Designing a minibinder against an Odoribacteraceae sigma-24 subunit

The target is the RNA polymerase sigma-24 subunit, ECF subfamily, from Odoribacteraceae.

Target sequence (possibly one domain of the protein): MIQHASIDDSTLFERITRHDAEAFGIVMRRYAGALYAFAFRIVGDTLAAEDIVQEVFINLWEKRRKLSPGPSLRNFLYLAVRNLSLNHLRMQKNHLAQTNAYLFEQKAGLWVIEEERYRLLSEAIKQLPPRTATVIGYSCDGLSQEEIARKMGITVATVKLLKSHGIQKLKKILGPLSFLLVMMK

Starting binder sequence: MDFSDFEIFERRILSKNFMKRFLKKLAKRAEKKFYEKSTNGGGPDKDEFEDLIELALIFLKFFKKEAK

Backbone model:
Amino acid sequence: MIQHASIDDSTLFERITRHDAEAFGIVMRRYAGALYAFAFRIVGDTLAAEDIVQEVFINLWEKRRKLSPGPSLRNFLYLAVRNLSLNHLRMQKNHLAQTNAYLFEQKAGLWVIEEERYRLLSEAIKQLPPRTATVIGYSCDGLSQEEIARKMGITVATVKLLKSHGIQKLKKILGPLSFLLVMMK
Amino acid sequence: MDFSDFEIFERRILSKNFMKRFLKKLAKRAEKKFYEKSTNGGGPDKDEFEDLIELALIFLKFFKKEAK
């Protein structure tokens, strides 16, 4: 089965600046979940996180004519969510929320997007056979091979084979550097 | 957050309630743009309304196909 989800972001960004609705839809499906999870990690509120993600995509579409080709679409989206999320915290009359906004802003130069790592892993896992994907998912959540075998109703030997096969395929899909970044904490 | 928690977040962004709130937000934005153009003595920018309609259609097409 041929997957069409591999159009690179720079191509999509260029197409968006030219009014390409299909490219915009691909970007929304690619990033909406991870952007939502990232916003939620900052603001701690489901409805606020949804509103932030919605605003980011509306602004991207409305301002597409003014964008220059070349900037990383990924970095643009995560930065926009970060900024709106921090503004949300600052507008609250809650000392904890304002303290959290200040502390998060102080870490801005060293931030690691955990949600982007999970997004890349989720996309790669979708390319694996179903049982292999299940074993990899449980392994990422920290389950032992014995626990995985019990949950799936298979032998530990089968879990080991599926995990080895899954890791090999993930290395091909992600490449060595991306694989290390995704699998390392 | 772990990977299973991330998958739960991903599923919520495809919910019917998220879709309703997004469309409502788009409708409010279109109303505001129309009011601002009328107040400033210019007619509504047809391209701006068409942009919002097109975005609503994009959202309906790409997120709604997951409902089946």
């Amino acid at each position: 089965m041929i997957q069409h989800a591999s159009i690179d972001d720079s191509t999509l960004f260029e197409r968006i600046t030219r009014h390409d609705a299909e490219a915009f839809g691909i970007v929304m499906r690619r990033y909406a979940g991870a952007l939502y999870a990232f916003a939620f990690r900052i603001v701690g509120d489901t409805l606020a996180a949804e509103d932030i993600v919605q605003e980011v995509f509306i602004n991207l579409w409305e301002k597409r004519r003014k964008l220059s080709p070349g900037p990383s679409l990924r970095n643009f989206l995560y930065l926009a969510v970060r900024n709106l999320s921090l503004n949300h915290l600052r507008m609250q009359k809650n000392h904890l929320a304002q303290t959290n906004a200040y502390l998060f802003e102080q870490k801005a130069g060293l931030w690691v997007i955990e949600e982007e790592r999970y997004r890349l892993l989720s996309e790669a896992i979708k390319q694996l056979p179903p049982r292999t994907a299940t074993v990899i998912g449980y392994s990422c959540d920290g389950l032992s091979q014995e626990e995985i075998a019990r949950k799936m109703g298979i032998t530990v030997a089968t879990v080991k084979l599926l995990k080895s096969h899954g890791i090999q395929k993930l290395k091909k899909i992600l490449g060595p550097l991306s694989f290390l970044l995704v699998m390392m904490k | 957050m772990d990977f299973s928690d991330f998958e739960i977040f991903e599923r919520r962004i495809l919910s019917k309630n998220f879709m309703k709130r997004f469309l409502k937000k788009l409708a409010k934005r279109a109303e505001k743009k129309f009011y601002e153009k009328s107040t400033n003595g210019g007619g509504p920018d047809k391209d701006e309304f068409e942009d919002l309609i097109e975005l609503a259609l994009i959202f309906l097409k790409f997120f709604k196909k997951e409902a089946k």

All structures and binding outcomes here are computed predictions, not measurements.

1. The mutation E54->L, in helix 3 of the binder, gives a poorer predicted binder than the starting design and is dropped. The glutamate lies against target A21 and W61. Leucine might seem to suit such nonpolar neighbours, but the variant cannot be placed reliably on the target, so there are no new contacts to explain the result.

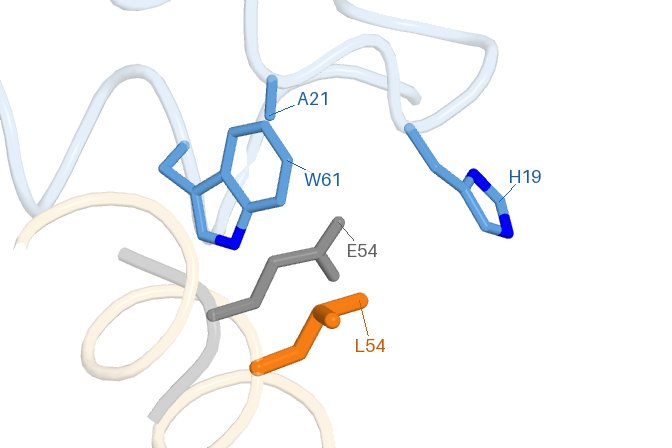
E54->L near target H19, A21 and W61, with the old side chain in gray, the new one in orange and target residues in blue. Dashes in these pictures mark polar contacts in a single prediction; the text counts only contacts that most of the models share.

2. D2->S, in the binder's N-terminal loop, is predicted to stabilize the complex, and this variant becomes the best design so far. The aspartate sits close to target D141, another negative charge. Neutral serine only grazes target Y118 and D141, so the benefit probably comes from relieving repulsion. Binder E10 also gains a hydrogen bond to target S122.

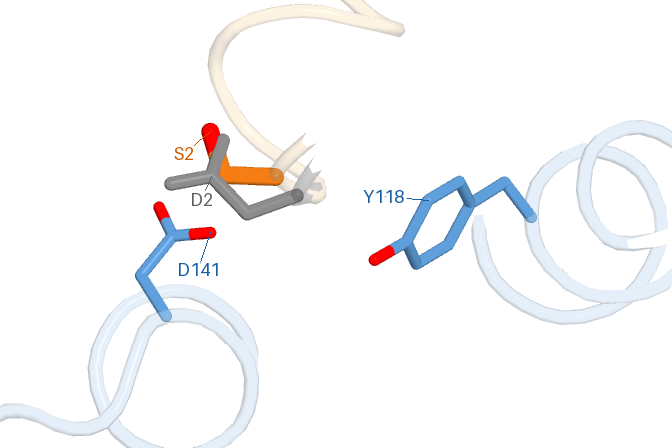
D2->S beside target Y118 and D141.

3. F59->W, in helix 3, outperforms the best design so far in silico and is carried forward with S2. Both the old ring and the new one rest on target M28. Since the partner is the same, a plausible explanation is that the larger indole covers the flexible, nonpolar methionine side chain more fully.

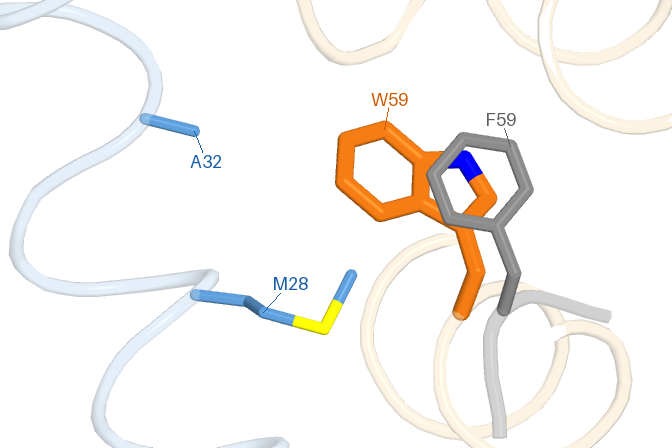
F59->W with target M28 and A32.

4. I13->F, in helix 1, is expected to hurt binding badly, and isoleucine stays. Binder I13 fits against target A32 and Y36, whereas phenylalanine keeps A32 but loses Y36. A new contact between binder E10 and target G33 does not compensate. Both side chains are hydrophobic, which suggests a problem of shape: a long, flat ring may not fit where a compact, branched group does.

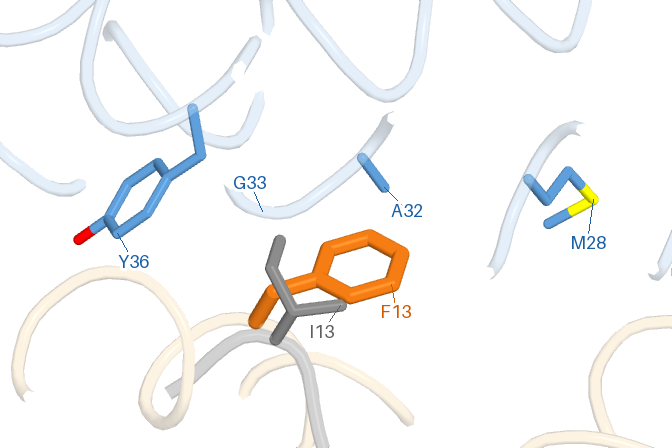
I13->F among target M28, A32, G33 and Y36.

5. F6->Y/L26->V, in helices 1 and 2 respectively, gives a better predicted binder, and both mutations join S2 and W59 in the best design so far. Tyrosine keeps the phenylalanine's contacts with target A34, A37, Y118 and R119, and valine, like leucine, meets target I58. Elsewhere, binder D51, I58 and F63 gain contacts with target W61, M28 and A32 respectively, while binder E66 loses its packing and salt bridge with target R29. Helix 3 may be seated better, but neither mutation can be credited alone.

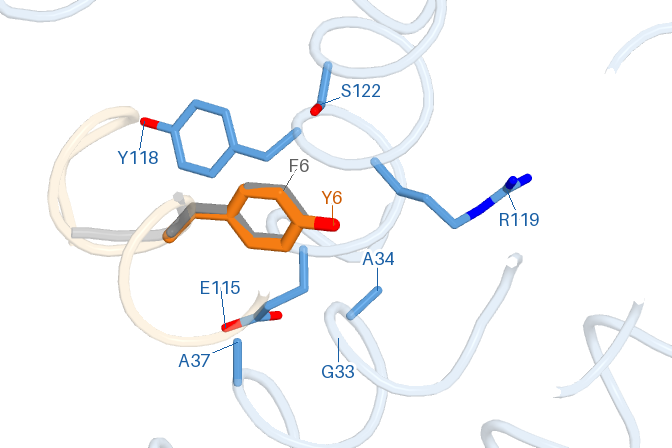
F6->Y surrounded by target residues including A34, A37, Y118 and R119.

6. R21->A, in helix 2, is predicted to destabilize the complex and is not kept. The arginine runs along target L47 and E50 and forms a salt bridge with E50. Alanine does neither, and merely brushes target Q54. Binder R12 takes up a salt bridge with target E50, and binder E66 regains one with target R29, but these apparently cannot replace the reach and charge of R21.

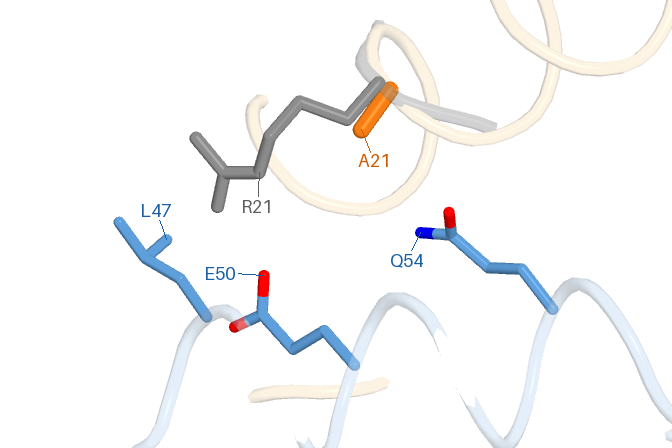
R21->A near target L47, E50 and Q54.

7. E66->L, in the binder's C-terminal loop, underperforms in silico and is discarded. In the best design so far the glutamate has no stable partner on the target, and leucine finds none either, so direct contacts do not explain the outcome. The effect may be indirect, since binder D51 no longer leans on target W61, and binder F63 parts from target R29 and A32.

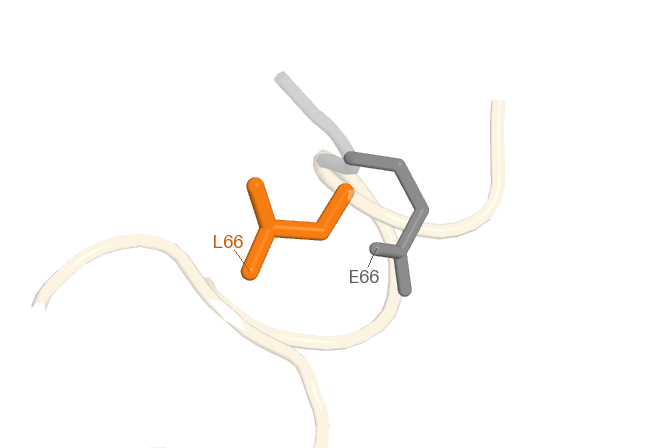
E66->L, with the old binder laid onto the new pose and no target residue close enough to be drawn.

8. F3->I/W59->A, in helices 1 and 3, yields a much poorer predicted binder, and neither mutation is retained. Isoleucine keeps most of the phenylalanine's partners, along with the backbone hydrogen bond to target D141, but exchanges target I125 for C140. Alanine gives up the tryptophan's contact with target M28. Binder M1 and Y6 also lose target A37, as Y6 picks up target G33 and S122. Shrinking these hydrophobic side chains probably loosens the fit, though the share of each is unknown.

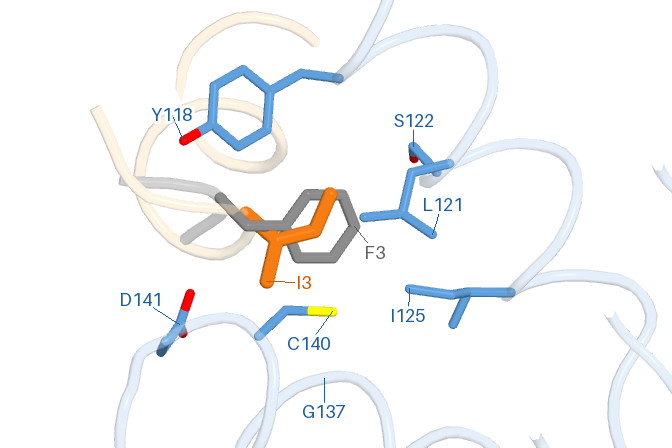
F3->I with target Y118, L121, S122, I125, G137, C140 and D141.

9. I13->F, now made in the design carrying Y6 and V26, is predicted to destabilize the complex severely and is again dropped. This helix 1 isoleucine touches target A32, G33 and Y36, of which phenylalanine retains only A32. New interactions, including a salt bridge from binder E10 to target K126, do not rescue it. The same result in both backgrounds strengthens the inference that the ring is a poor fit.

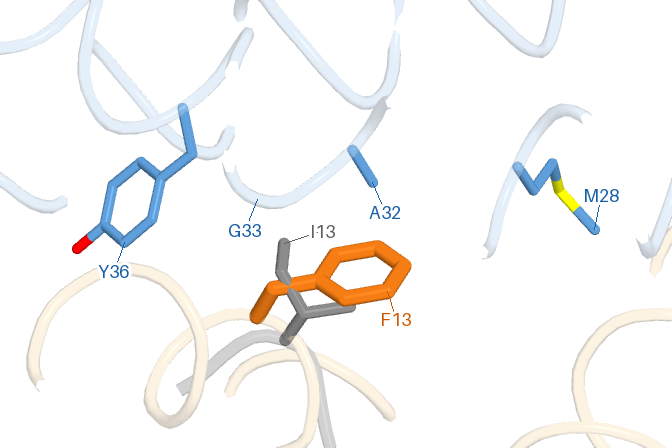
I13->F alongside target M28, A32, G33 and Y36.

10. F9->Y, in helix 1, is expected to hurt binding, so phenylalanine remains. Either ring contacts target Y36, A37 and F40, leaving the local contacts with no clear explanation to offer. The added hydroxyl may be costly to bury on this largely nonpolar patch. Among the changes farther away, binder K33 loses its salt bridge with target E62.

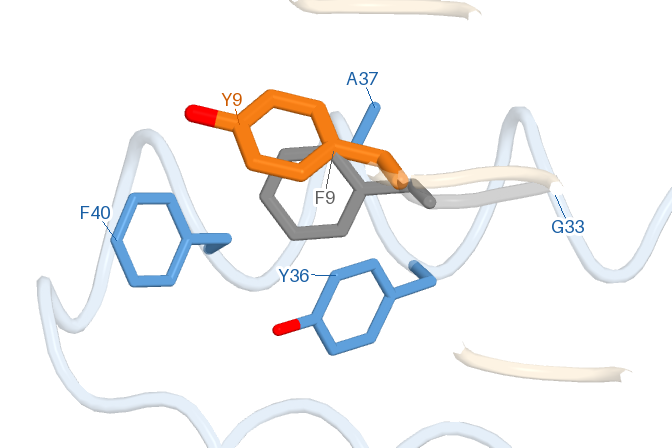
F9->Y against target G33, Y36, A37 and F40.

11. Y6->N, in helix 1, underperforms by a wide margin in silico and is set aside. The tyrosine spans target A34 and A37 on one helix and Y118 and R119 on another, while asparagine hardly reaches A37. The binder shifts: its M1 loses a backbone hydrogen bond to target Y118, and its F3 comes away from target Y118 and L121. An aromatic ring here, whether phenylalanine or tyrosine, seems to anchor this end of the binder.

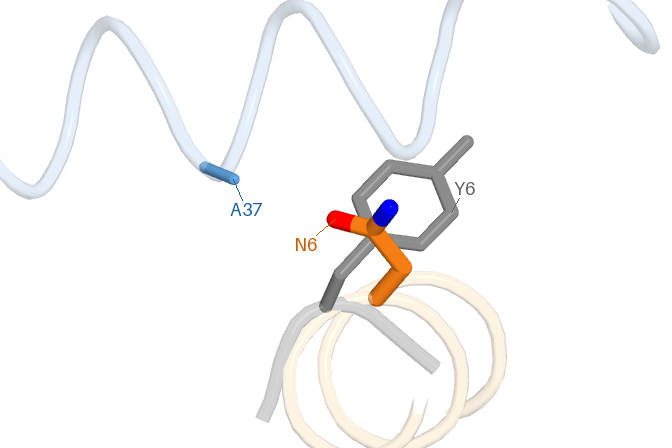
Y6->N near target A37, with the old binder laid onto the new pose.

12. L14->T, in helix 1, makes a poorer predicted binder and is not adopted. Leucine only skims target R29, and threonine has no lasting contact, so direct interactions explain little. Threonine favors helices less than leucine does and may disturb the binder's own structure. That would be consistent with binder E10 losing its hydrogen bond to target S122, and binder F63 losing target A32.

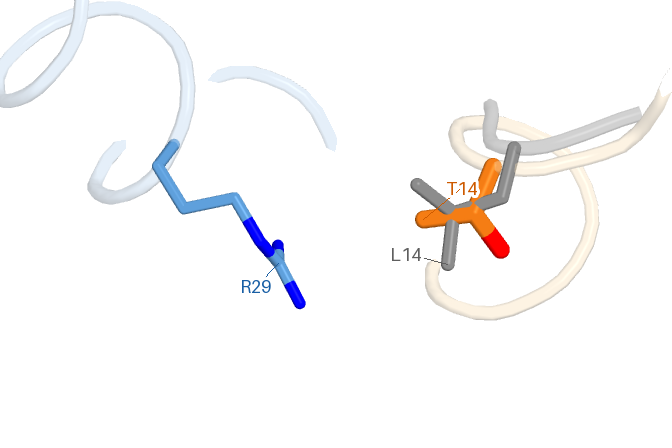
L14->T beside target R29.

13. L52->D, in helix 3, is predicted to destabilize the complex greatly, and leucine is kept. The leucine lies against target E62, so aspartate puts a negative charge next to a carboxylate. Binder K25 and R29 also lose their packing against target E55 and E62 respectively. Repulsion together with lost nonpolar contact is the likely cause, reversing the charge logic of variant 2.

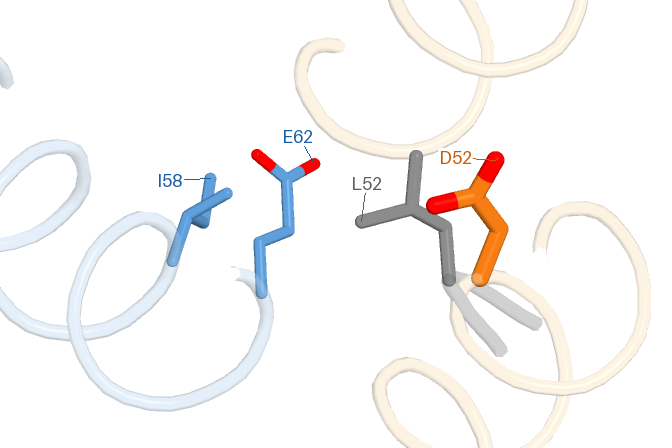
L52->D with target I58 and E62.

14. F63->M, in helix 3, underperforms the best design so far in silico and is dropped. The phenylalanine covers target M28, R29 and A32, but methionine settles on none of them, and neighbouring binder F62 loses target E22. A rigid, broad ring appears to suit this surface better than a flexible chain, even a hydrophobic one.

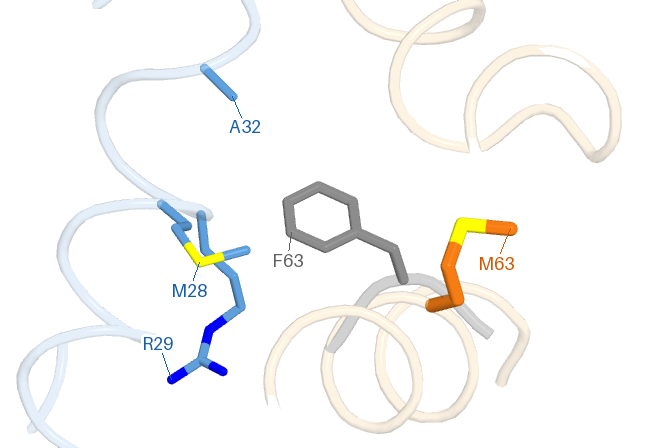
F63->M near target M28, R29 and A32.

15. R21->N, in helix 2, is expected to hurt binding, and arginine stays. Asparagine hydrogen-bonds to target E50, but lacks the arginine's salt bridge and its packing along target L47 and E50. Taken with the alanine in variant 6, this suggests that the position needs length, positive charge or both, and that a short polar group is not enough.

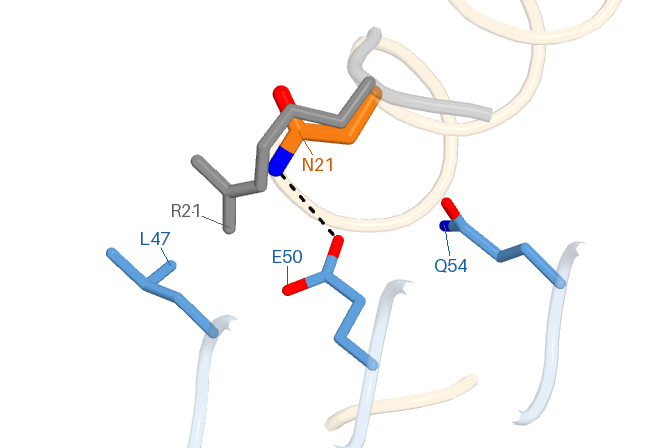
R21->N with target L47, E50 and Q54.

16. E10->Q, in helix 1, results in a poorer predicted binder and is not carried forward. The glutamate hydrogen-bonds to target S122, whereas glutamine rests on target G33 and leaves S122 to binder E7. The two side chains are nearly the same size, so the charge probably matters, perhaps because a carboxylate is the stronger hydrogen bond acceptor and target K126 is nearby.

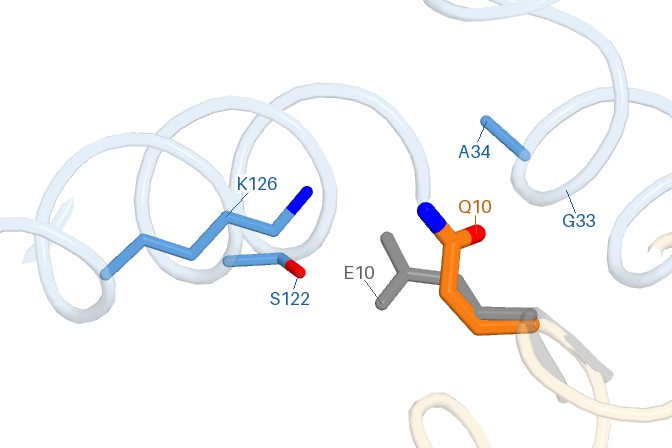
E10->Q among target G33, A34, S122 and K126.

17. F18->N/W59->A, in helices 2 and 3, is predicted to destabilize the complex, and both mutations are discarded. Binder F18 lies across target Y36, E50 and Q54, with a backbone hydrogen bond to Q54. Asparagine offers only hydrogen bonding to Q54, and alanine again fails to hold target M28. Both mutations remove aromatic surface from the interface, and this variant cannot separate their effects.

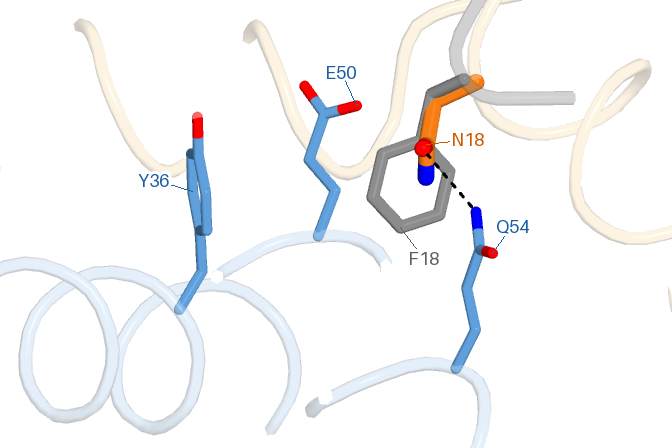
F18->N near target Y36, E50 and Q54.

18. F18->S, made alone in helix 2, underperforms in silico and is not kept. Serine preserves the backbone hydrogen bond to target Q54 and adds one from its side chain, but the ring's packing on target Y36, E50 and Q54 is gone. Binder K25 also loses its salt bridge with target E55. With binder W59 intact, this variant suggests that an extra hydrogen bond does not repay the loss of the ring.

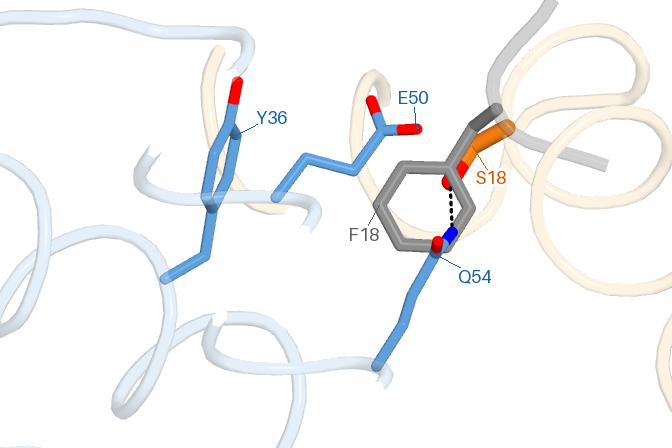
F18->S beside target Y36, E50 and Q54.

The best design overall is variant 5, which carries D2->S/F6->Y/L26->V/F59->W. It is a far better predicted binder than the starting design, and its interface is modelled with confidence.

Final binder sequence: MSFSDYEIFERRILSKNFMKRFLKKVAKRAEKKFYEKSTNGGGPDKDEFEDLIELALIWLKFFKKEAK

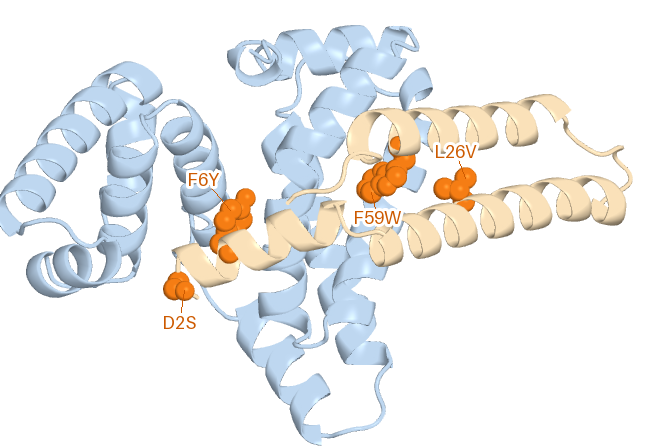
The whole final complex, with the target in pale blue, the binder in pale orange and the side chains that differ from the start as orange spheres.

The predictions favor a binder that covers this target's helices with well-fitted hydrophobic side chains. In helix 1, binder position 6 calls for an aromatic ring to bridge target A34, A37, Y118 and R119. Around target Y36, phenylalanine is preferred to tyrosine at binder position 9, isoleucine is strongly preferred to phenylalanine at 13, and phenylalanine is preferred to a small polar residue at 18. On target M28, the favored binder residues are tryptophan at 59 and phenylalanine at 63. Binder F3, on the patch around target L121 and I125, and binder V26, on target I58, also belong to the modelled interface, although neither position is tested alone.

The predictions also favor matching the target's charges. Binder R21 pairs with target E50, and the untested binder K25, R29 and K33 continue the salt bridges across target D51, E55 and E62. Glutamate is favored over glutamine at binder position 10, where it hydrogen-bonds to target S122. Next to target D141 and E62, uncharged serine at binder position 2 and leucine at 52 are preferred to aspartate. The changes to avoid, on these predictions, are placing an acid beside a target carboxylate, trading an interface ring for a small or flexible side chain, and assuming that binder positions with little target contact, such as L14 and E66, are free to change.